# Minibinder variants against bacteriophage lambda head decoration protein D

Target, protein D: MRRQKITVTTAADGSATVYSPRLSGKIHSIHYVKGDYVDGVDFAITAEATGENLWTEANVNASAVRYPRVPTHSPAGAAALYAAGGTGVLASPGLANDRVKIVLAQGGASKTGTFHVLVD

Starting binder: SVEEAIENLEDMIKDLEKAEKEASGTRALQAKILLGIVRKILKMVKETGKVDEEAVDEAWDLVEEFLS

Predicted structure:
Amino acid sequence: MRRQKITVTTAADGSATVYSPRLSGKIHSIHYVKGDYVDGVDFAITAEATGENLWTEANVNASAVRYPRVPTHSPAGAAALYAAGGTGVLASPGLANDRVKIVLAQGGASKTGTFHVLVD
Amino acid sequence: SVEEAIENLEDMIKDLEKAEKEASGTRALQAKILLGIVRKILKMVKETGKVDEEAVDEAWDLVEEFLS
């Protein structure tokens, strides 16, 4: 498992857009360390090339961890379920020579926080 | 110019408001986050009479990518 640290410093308007280095593997988790951001931070974390959403959340007031999981499907595109009408079978999002893109807003002017992306 | 920057920012807001209204779930929330960014830039331009061209260009790139 690899850990990619991404440091995010906001502009005067309280926003930032940053990109990880290129990564390959399955996303295990994303760890947000608030740092000196103000309360009410918004962020959207996506895969740059595929556009896949990894973690989008508004009004984040504290450090947090999320374990992004996505639906799986049959070859015909039907949702894969553990049982008929039951819980969906989930998988880790994949990165294939792709970047994690972080768009952050309302973090306060010239404030710094950190994201750690764990990739298998 | 300041007036051109205001018009461009207002057009971005209109497009994002339409996207937020028509979308659901995560995409609607992403549109709302971008609206917050663009509205803040517009407010700063109106209050200061000065344009941060880098902020406007970055906002334009974010909005264009989101709507594409």

All structures and binding effects described here were predicted by computation, not measured in a laboratory.

## Design 1: Gln30Met

The binder mutation Gln30Met, in helix 2, was predicted to make binding weaker. It exchanged a polar amide for a hydrophobic side chain of similar length. Neither binder could be placed reliably on the target, so contacts could not explain the loss. The starting binder remained the template, the best sequence so far and the basis for the next design.

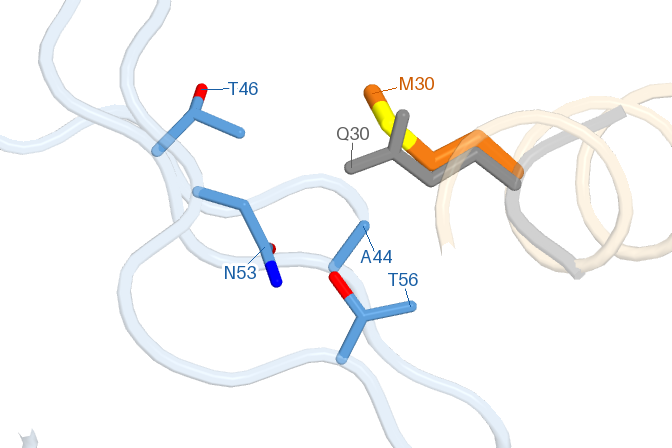
Gln30Met, with the old side chain in gray, the new one in orange, and target Ala44, Thr46, Asn53 and Thr56 in blue. Only one of the repeated predictions is pictured each time, with dashes for its possible hydrogen bonds; the discussion ignores those that don't recur across predictions.

## Design 2: Ile33Asn

The Ile33Asn variant was expected to bind the target worse. Asparagine is more polar than isoleucine and less suited to a helix, which may have mattered at this site in helix 2. The binding geometry was uncertain both before and after the mutation, however, and the template kept Ile33.

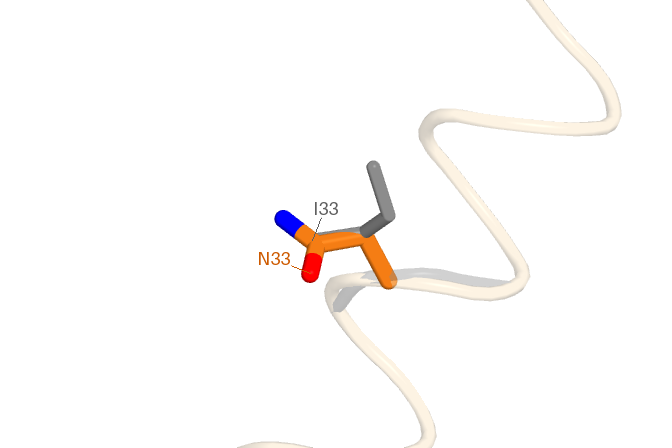
Ile33Asn, with the old binder superimposed on the new pose and no target residue near enough to be drawn.

## Design 3: Leu34Phe

In the presence of Leu34Phe, predicted binding appeared greatly enhanced. With leucine at this helix 2 position, the binder had no well-defined placement. With phenylalanine it acquired one, in which the ring rested against Ala44 and Val103 on the target's strands.

Alanine's small side chain leaves room for a bulky partner, and valine offers a hydrophobic surface. The broad aromatic ring plausibly covered this patch more fully than leucine could. This design became the template.

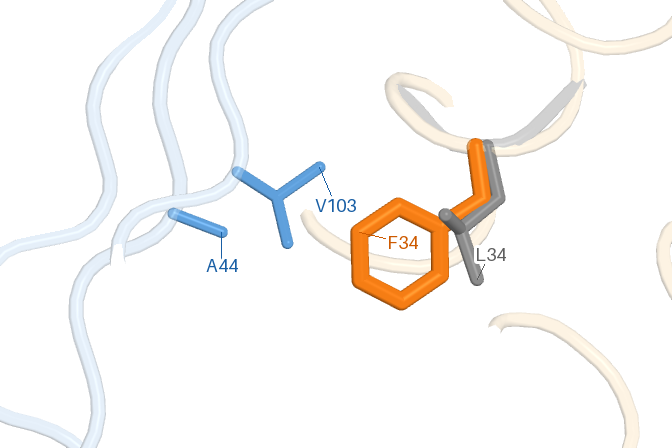
Leu34Phe beside target Ala44 and Val103.

## Design 4: Gln30Met

Gln30Met was tried again, now alongside Phe34, and computed affinity worsened sharply. In the template, Gln30 formed hydrogen bonds to target Asn53 and Thr56 and also lay against Thr56. Methionine still touched these residues but lost the hydrogen bonds. The target's amide and hydroxyl groups here seemed to need a polar partner, which hydrophobic contact could not replace. Gln30 was retained.

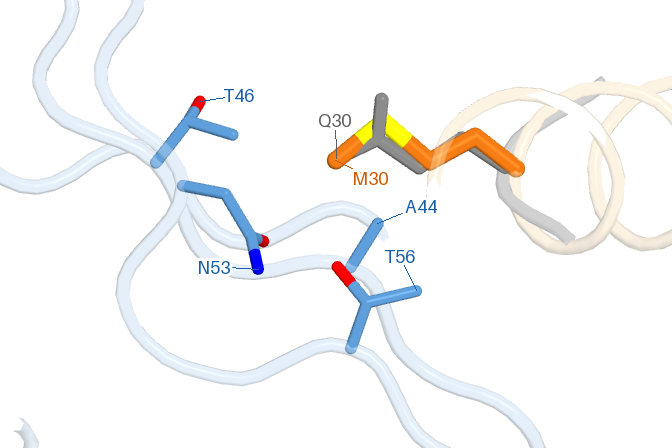
Gln30Met among target Ala44, Thr46, Asn53 and Thr56.

## Design 5: Ile37Met

Ile37Met made modelled binding much weaker. Ile37, a turn along helix 2 from Phe34, had fitted against target Ser15 and Ala105, whereas the methionine variant could not be positioned with confidence. A compact, branched side chain may suit these small residues better than a long, flexible one, which gives up more freedom on binding. The template was unchanged.

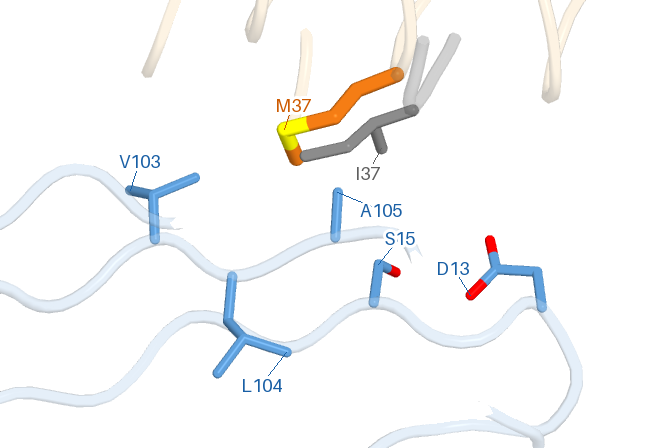
Ile37Met with target Asp13, Ser15, Val103, Leu104 and Ala105.

## Design 6: Ile33Asn

The Ile33Asn variant of the Phe34 template was predicted to bind far worse. Ile33 had rested against target Asp42, and with asparagine the arrangement of the complex became uncertain. A polar residue might seem a natural neighbor for aspartate, but even a charged residue has carbon atoms to pack against. Isoleucine's shape and nonpolar surface probably served that purpose better, and the mutation was dropped.

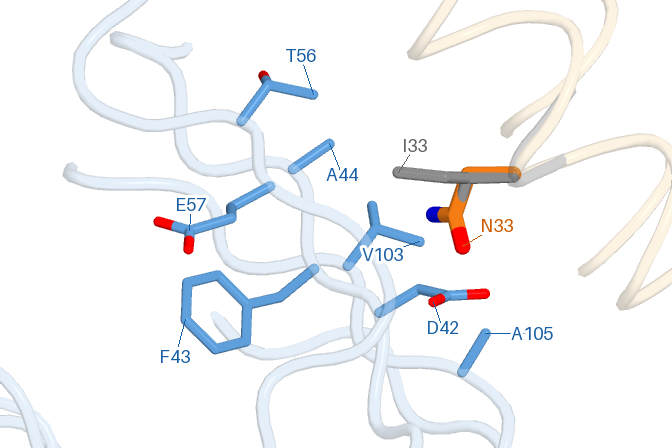
Ile33Asn overlaid on the template's pose, near target residues including Asp42, Phe43 and Ala44.

## Design 7: Ile33Met

With Ile33Met, computed binding appeared greatly diminished. The template's contact between Ile33 and target Asp42 gave way to a complex too uncertain to interpret. Because methionine is also nonpolar, the result suggested that hydrophobicity alone was insufficient and that isoleucine's branched shape mattered. Ile33 stayed.

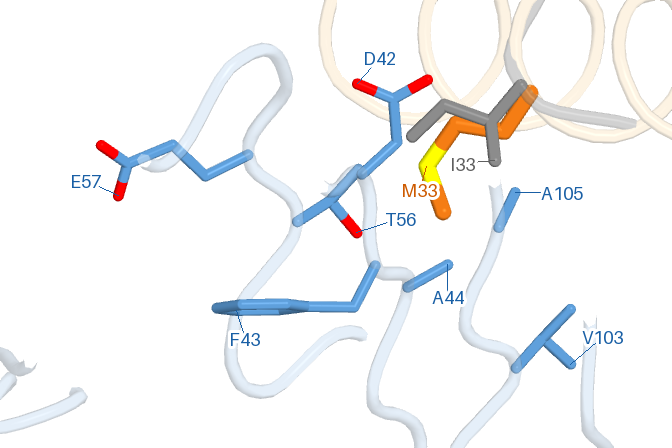
Ile33Met superimposed on the template's pose, with target Asp42, Ala44 and Val103 among its neighbors.

## Design 8: Ile33Trp

Ile33Trp was introduced next, and predicted affinity fell steeply. Where isoleucine had sat against target Asp42, the tryptophan variant gave no dependable binding geometry. Its large, rigid ring system may have been too bulky for the space. The benefit of an aromatic residue at binder position 34 thus did not extend to its neighbor, and the template was kept.

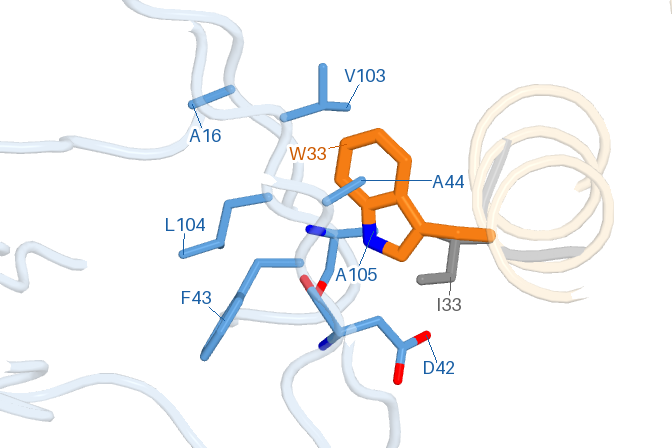
Ile33Trp placed on the template's pose, near target residues including Asp42, Val103 and Ala105.

## Design 9: Glu65Asp

Glu65Asp, in helix 3, was predicted to make binding stronger. Glu65 had formed a salt bridge with Lys101 on a target strand, and Asp65 preserved it, so no new partner accounted for the gain. Aspartate carries the same charge on a side chain one methylene shorter, and it may have met the lysine with better geometry or less loss of flexibility. Asp65 joined Phe34 in the template.

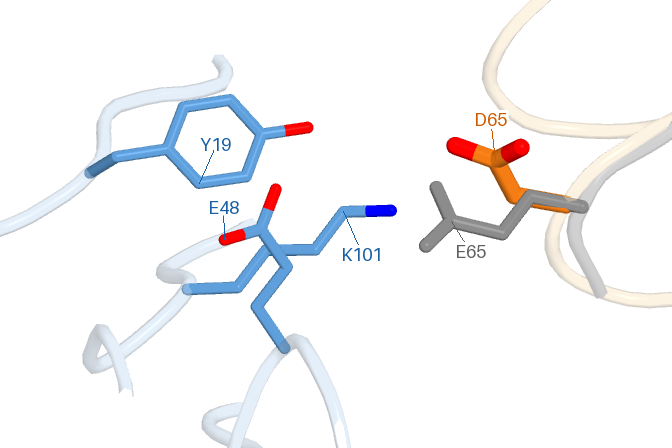
Glu65Asp with target Tyr19, Glu48 and Lys101.

## Design 10: Ile37Phe

The Ile37Phe variant was expected to bind the target much worse. Ile37 again lay against target Ser15 and Ala105, but phenylalanine left the binder's placement unresolved. Taken with Ile37Met, this suggested a close fit around isoleucine that accepted neither a longer chain nor a wider ring. The mutation was not carried forward.

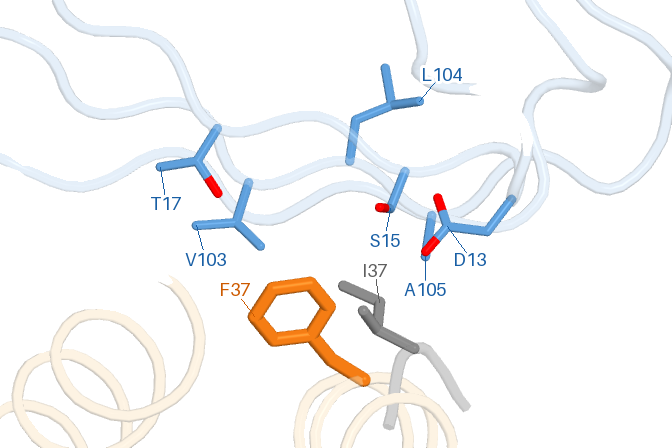
Ile37Phe among target residues including Ser15, Thr17, Val103 and Ala105.

## Design 11: Glu58Arg

In the presence of Glu58Arg, modelled binding appeared enhanced. Glu58, in helix 3, had made no persistent contact with the target, whereas Arg58 formed a salt bridge with Asp13 in a target loop. The gain probably came from placing a long, positive side chain within reach of this carboxylate, which glutamate would tend to repel. The template now carried Phe34, Arg58 and Asp65.

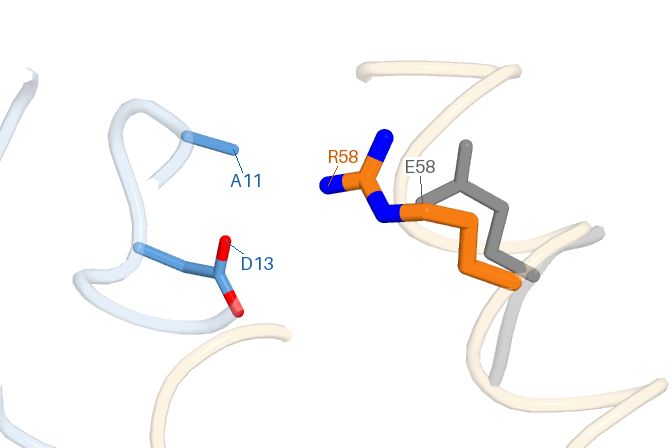
Glu58Arg beside target Ala11 and Asp13.

## Design 12: Gln30His

Gln30His was tested, and computed affinity worsened. Like glutamine, histidine hydrogen-bonded to target Asn53 and Thr56 and lay against Thr56. It also reached target Ala44, while binder Phe34 lost its own contact with that residue.

The imidazole ring may therefore have intruded on a patch better filled by phenylalanine. A mutation can preserve its own interactions and still disturb a neighbor's. The template kept Gln30.

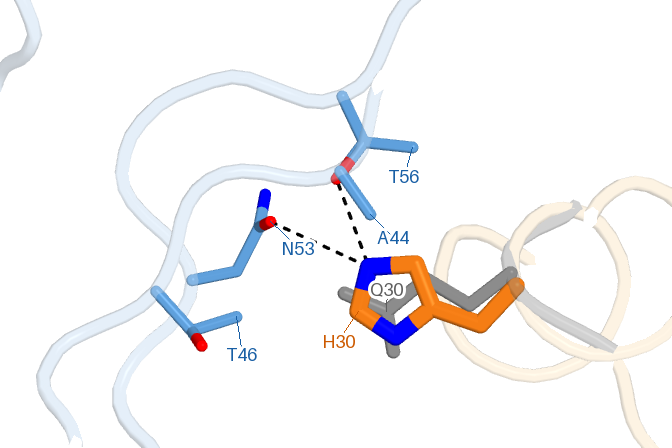
Gln30His with target Ala44, Thr46, Asn53 and Thr56.

## Design 13: Ile33Met

Ile33Met, repeated with Arg58 and Asp65 present, made predicted binding weaker. This time the complex was well defined. Isoleucine had touched only target Asp42, while methionine also reached Phe43, Ala44, Val103, Leu104 and Ala105. The wider contact did not explain the loss, although ordering a flexible side chain in a tight space may have cost more than it returned. Ile33 was again retained.

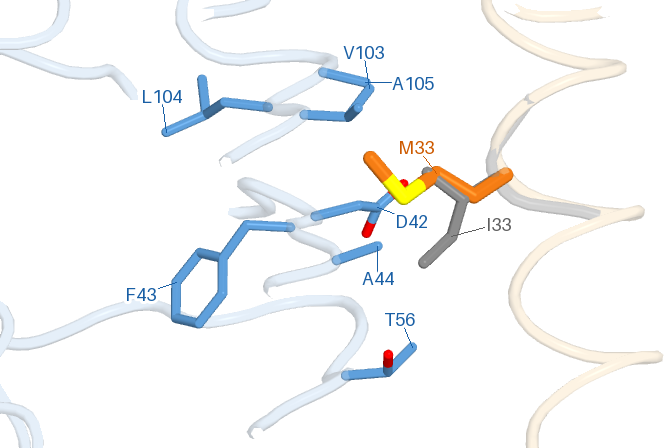
Ile33Met amid target residues including Asp42, Phe43, Ala44, Val103, Leu104 and Ala105.

## Design 14: Ile33Arg

The Ile33Arg variant was predicted to bind far worse. Ile33's contact with target Asp42 might have suggested an opening for a salt bridge, but the arginine variant had no trustworthy placement on the target. As with the other replacements here, losing a compact, branched hydrophobic group was a likely cause, perhaps compounded by the cost of burying a charge. The template stood.

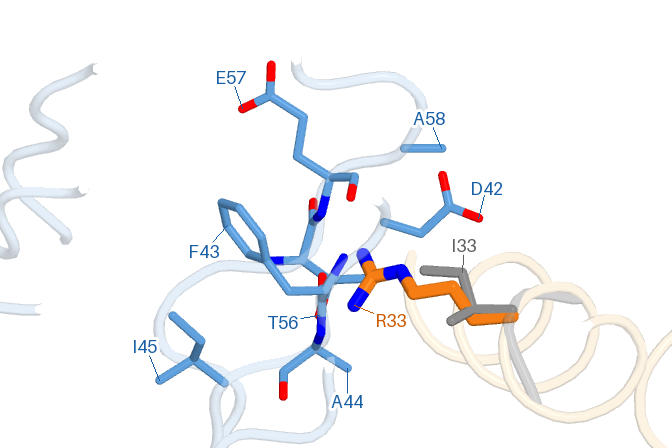
Ile33Arg overlaid on the template's pose, near target residues including Asp42, Thr56 and Glu57.

## Design 15: Leu29Phe

With Leu29Phe, modelled binding appeared severely diminished. Leu29, in helix 2, had leaned against target Thr56, and after the mutation the binder's position was uncertain. The same substitution had helped at position 34, but the surface around Thr56 may have offered no room for a rigid ring. Leu29 was kept.

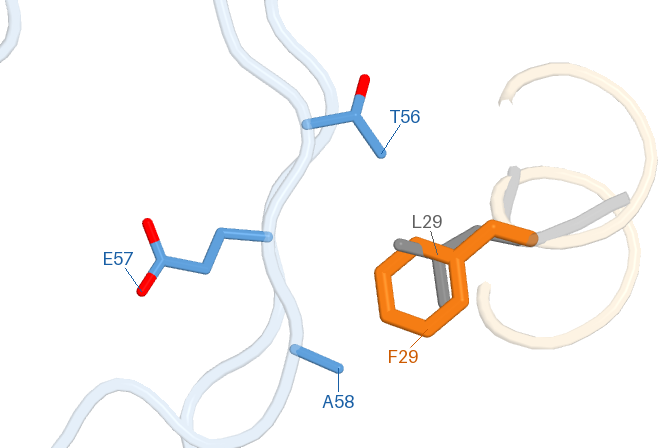
Leu29Phe superimposed on the template's pose, beside target Thr56, Glu57 and Ala58.

## Design 16: Thr26Ser

Thr26Ser was made in helix 2, and predicted affinity was roughly maintained. Thr26 had touched target Asn53 and Thr56. Serine, lacking threonine's methyl group, kept only the Asn53 contact, while binder Leu29 gained contact with target Glu57. These small changes may have offset each other. With no clear advantage to serine, the template kept Thr26.

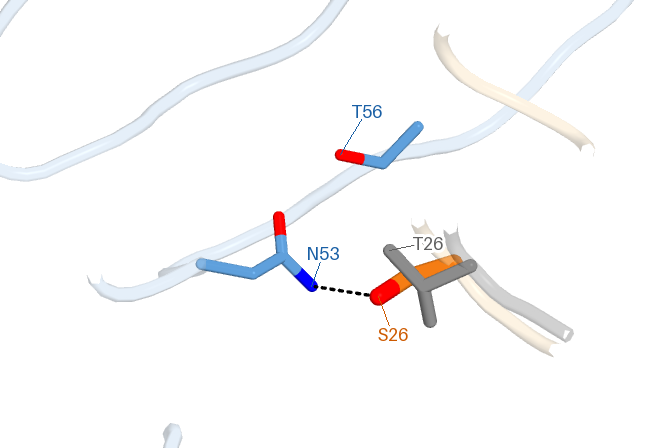
Thr26Ser beside target Asn53 and Thr56.

## The best design and what the target favors

Design 11 was the best overall. It combined Leu34Phe, Glu58Arg and Glu65Asp, had a confidently modelled interface, and was predicted to bind far better than the starting binder.

Final binder: SVEEAIENLEDMIKDLEKAEKEASGTRALQAKIFLGIVRKILKMVKETGKVDEEAVDRAWDLVEDFLS

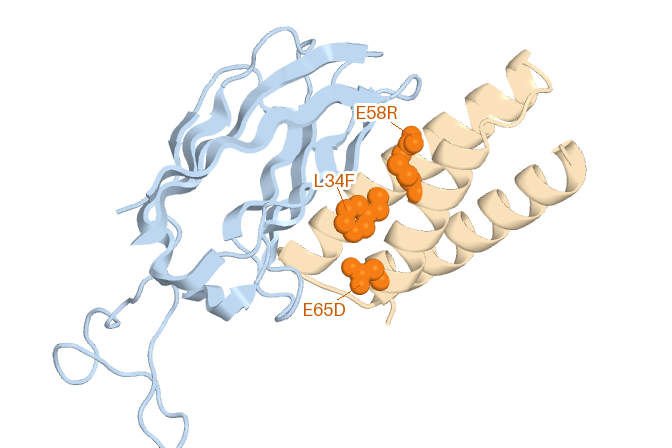
The whole final complex, with the target in pale blue, the binder in pale orange, and the mutated side chains Phe34, Arg58 and Asp65 as orange spheres.

The predictions favored a closely fitted helix 2 lying against the target's strands. Its central features were an aromatic Phe34 over target Ala44 and Val103, a compact, branched Ile33 against target Asp42, and a similarly compact Ile37 against target Ser15 and Ala105. Gln30 supplied a polar amide for hydrogen bonds to target Asn53 and Thr56, supported by Leu29 and by a small residue, threonine or serine, at position 26.

On helix 3, the predictions favored complementary charges: arginine at position 58 for target Asp13, and aspartate in preference to glutamate at position 65 for target Lys101. Binder Lys40, Ile41 and Met44 also lay against the target loop containing Asp13, and binder Leu62 touched target Val103, but their preferences were not tested.

The changes to avoid, by these predictions, were longer, bulkier or polar side chains at position 33, methionine or phenylalanine at 37, phenylalanine at 29, and replacements at 30 that gave up its hydrogen bonds or disturbed the packing of Phe34.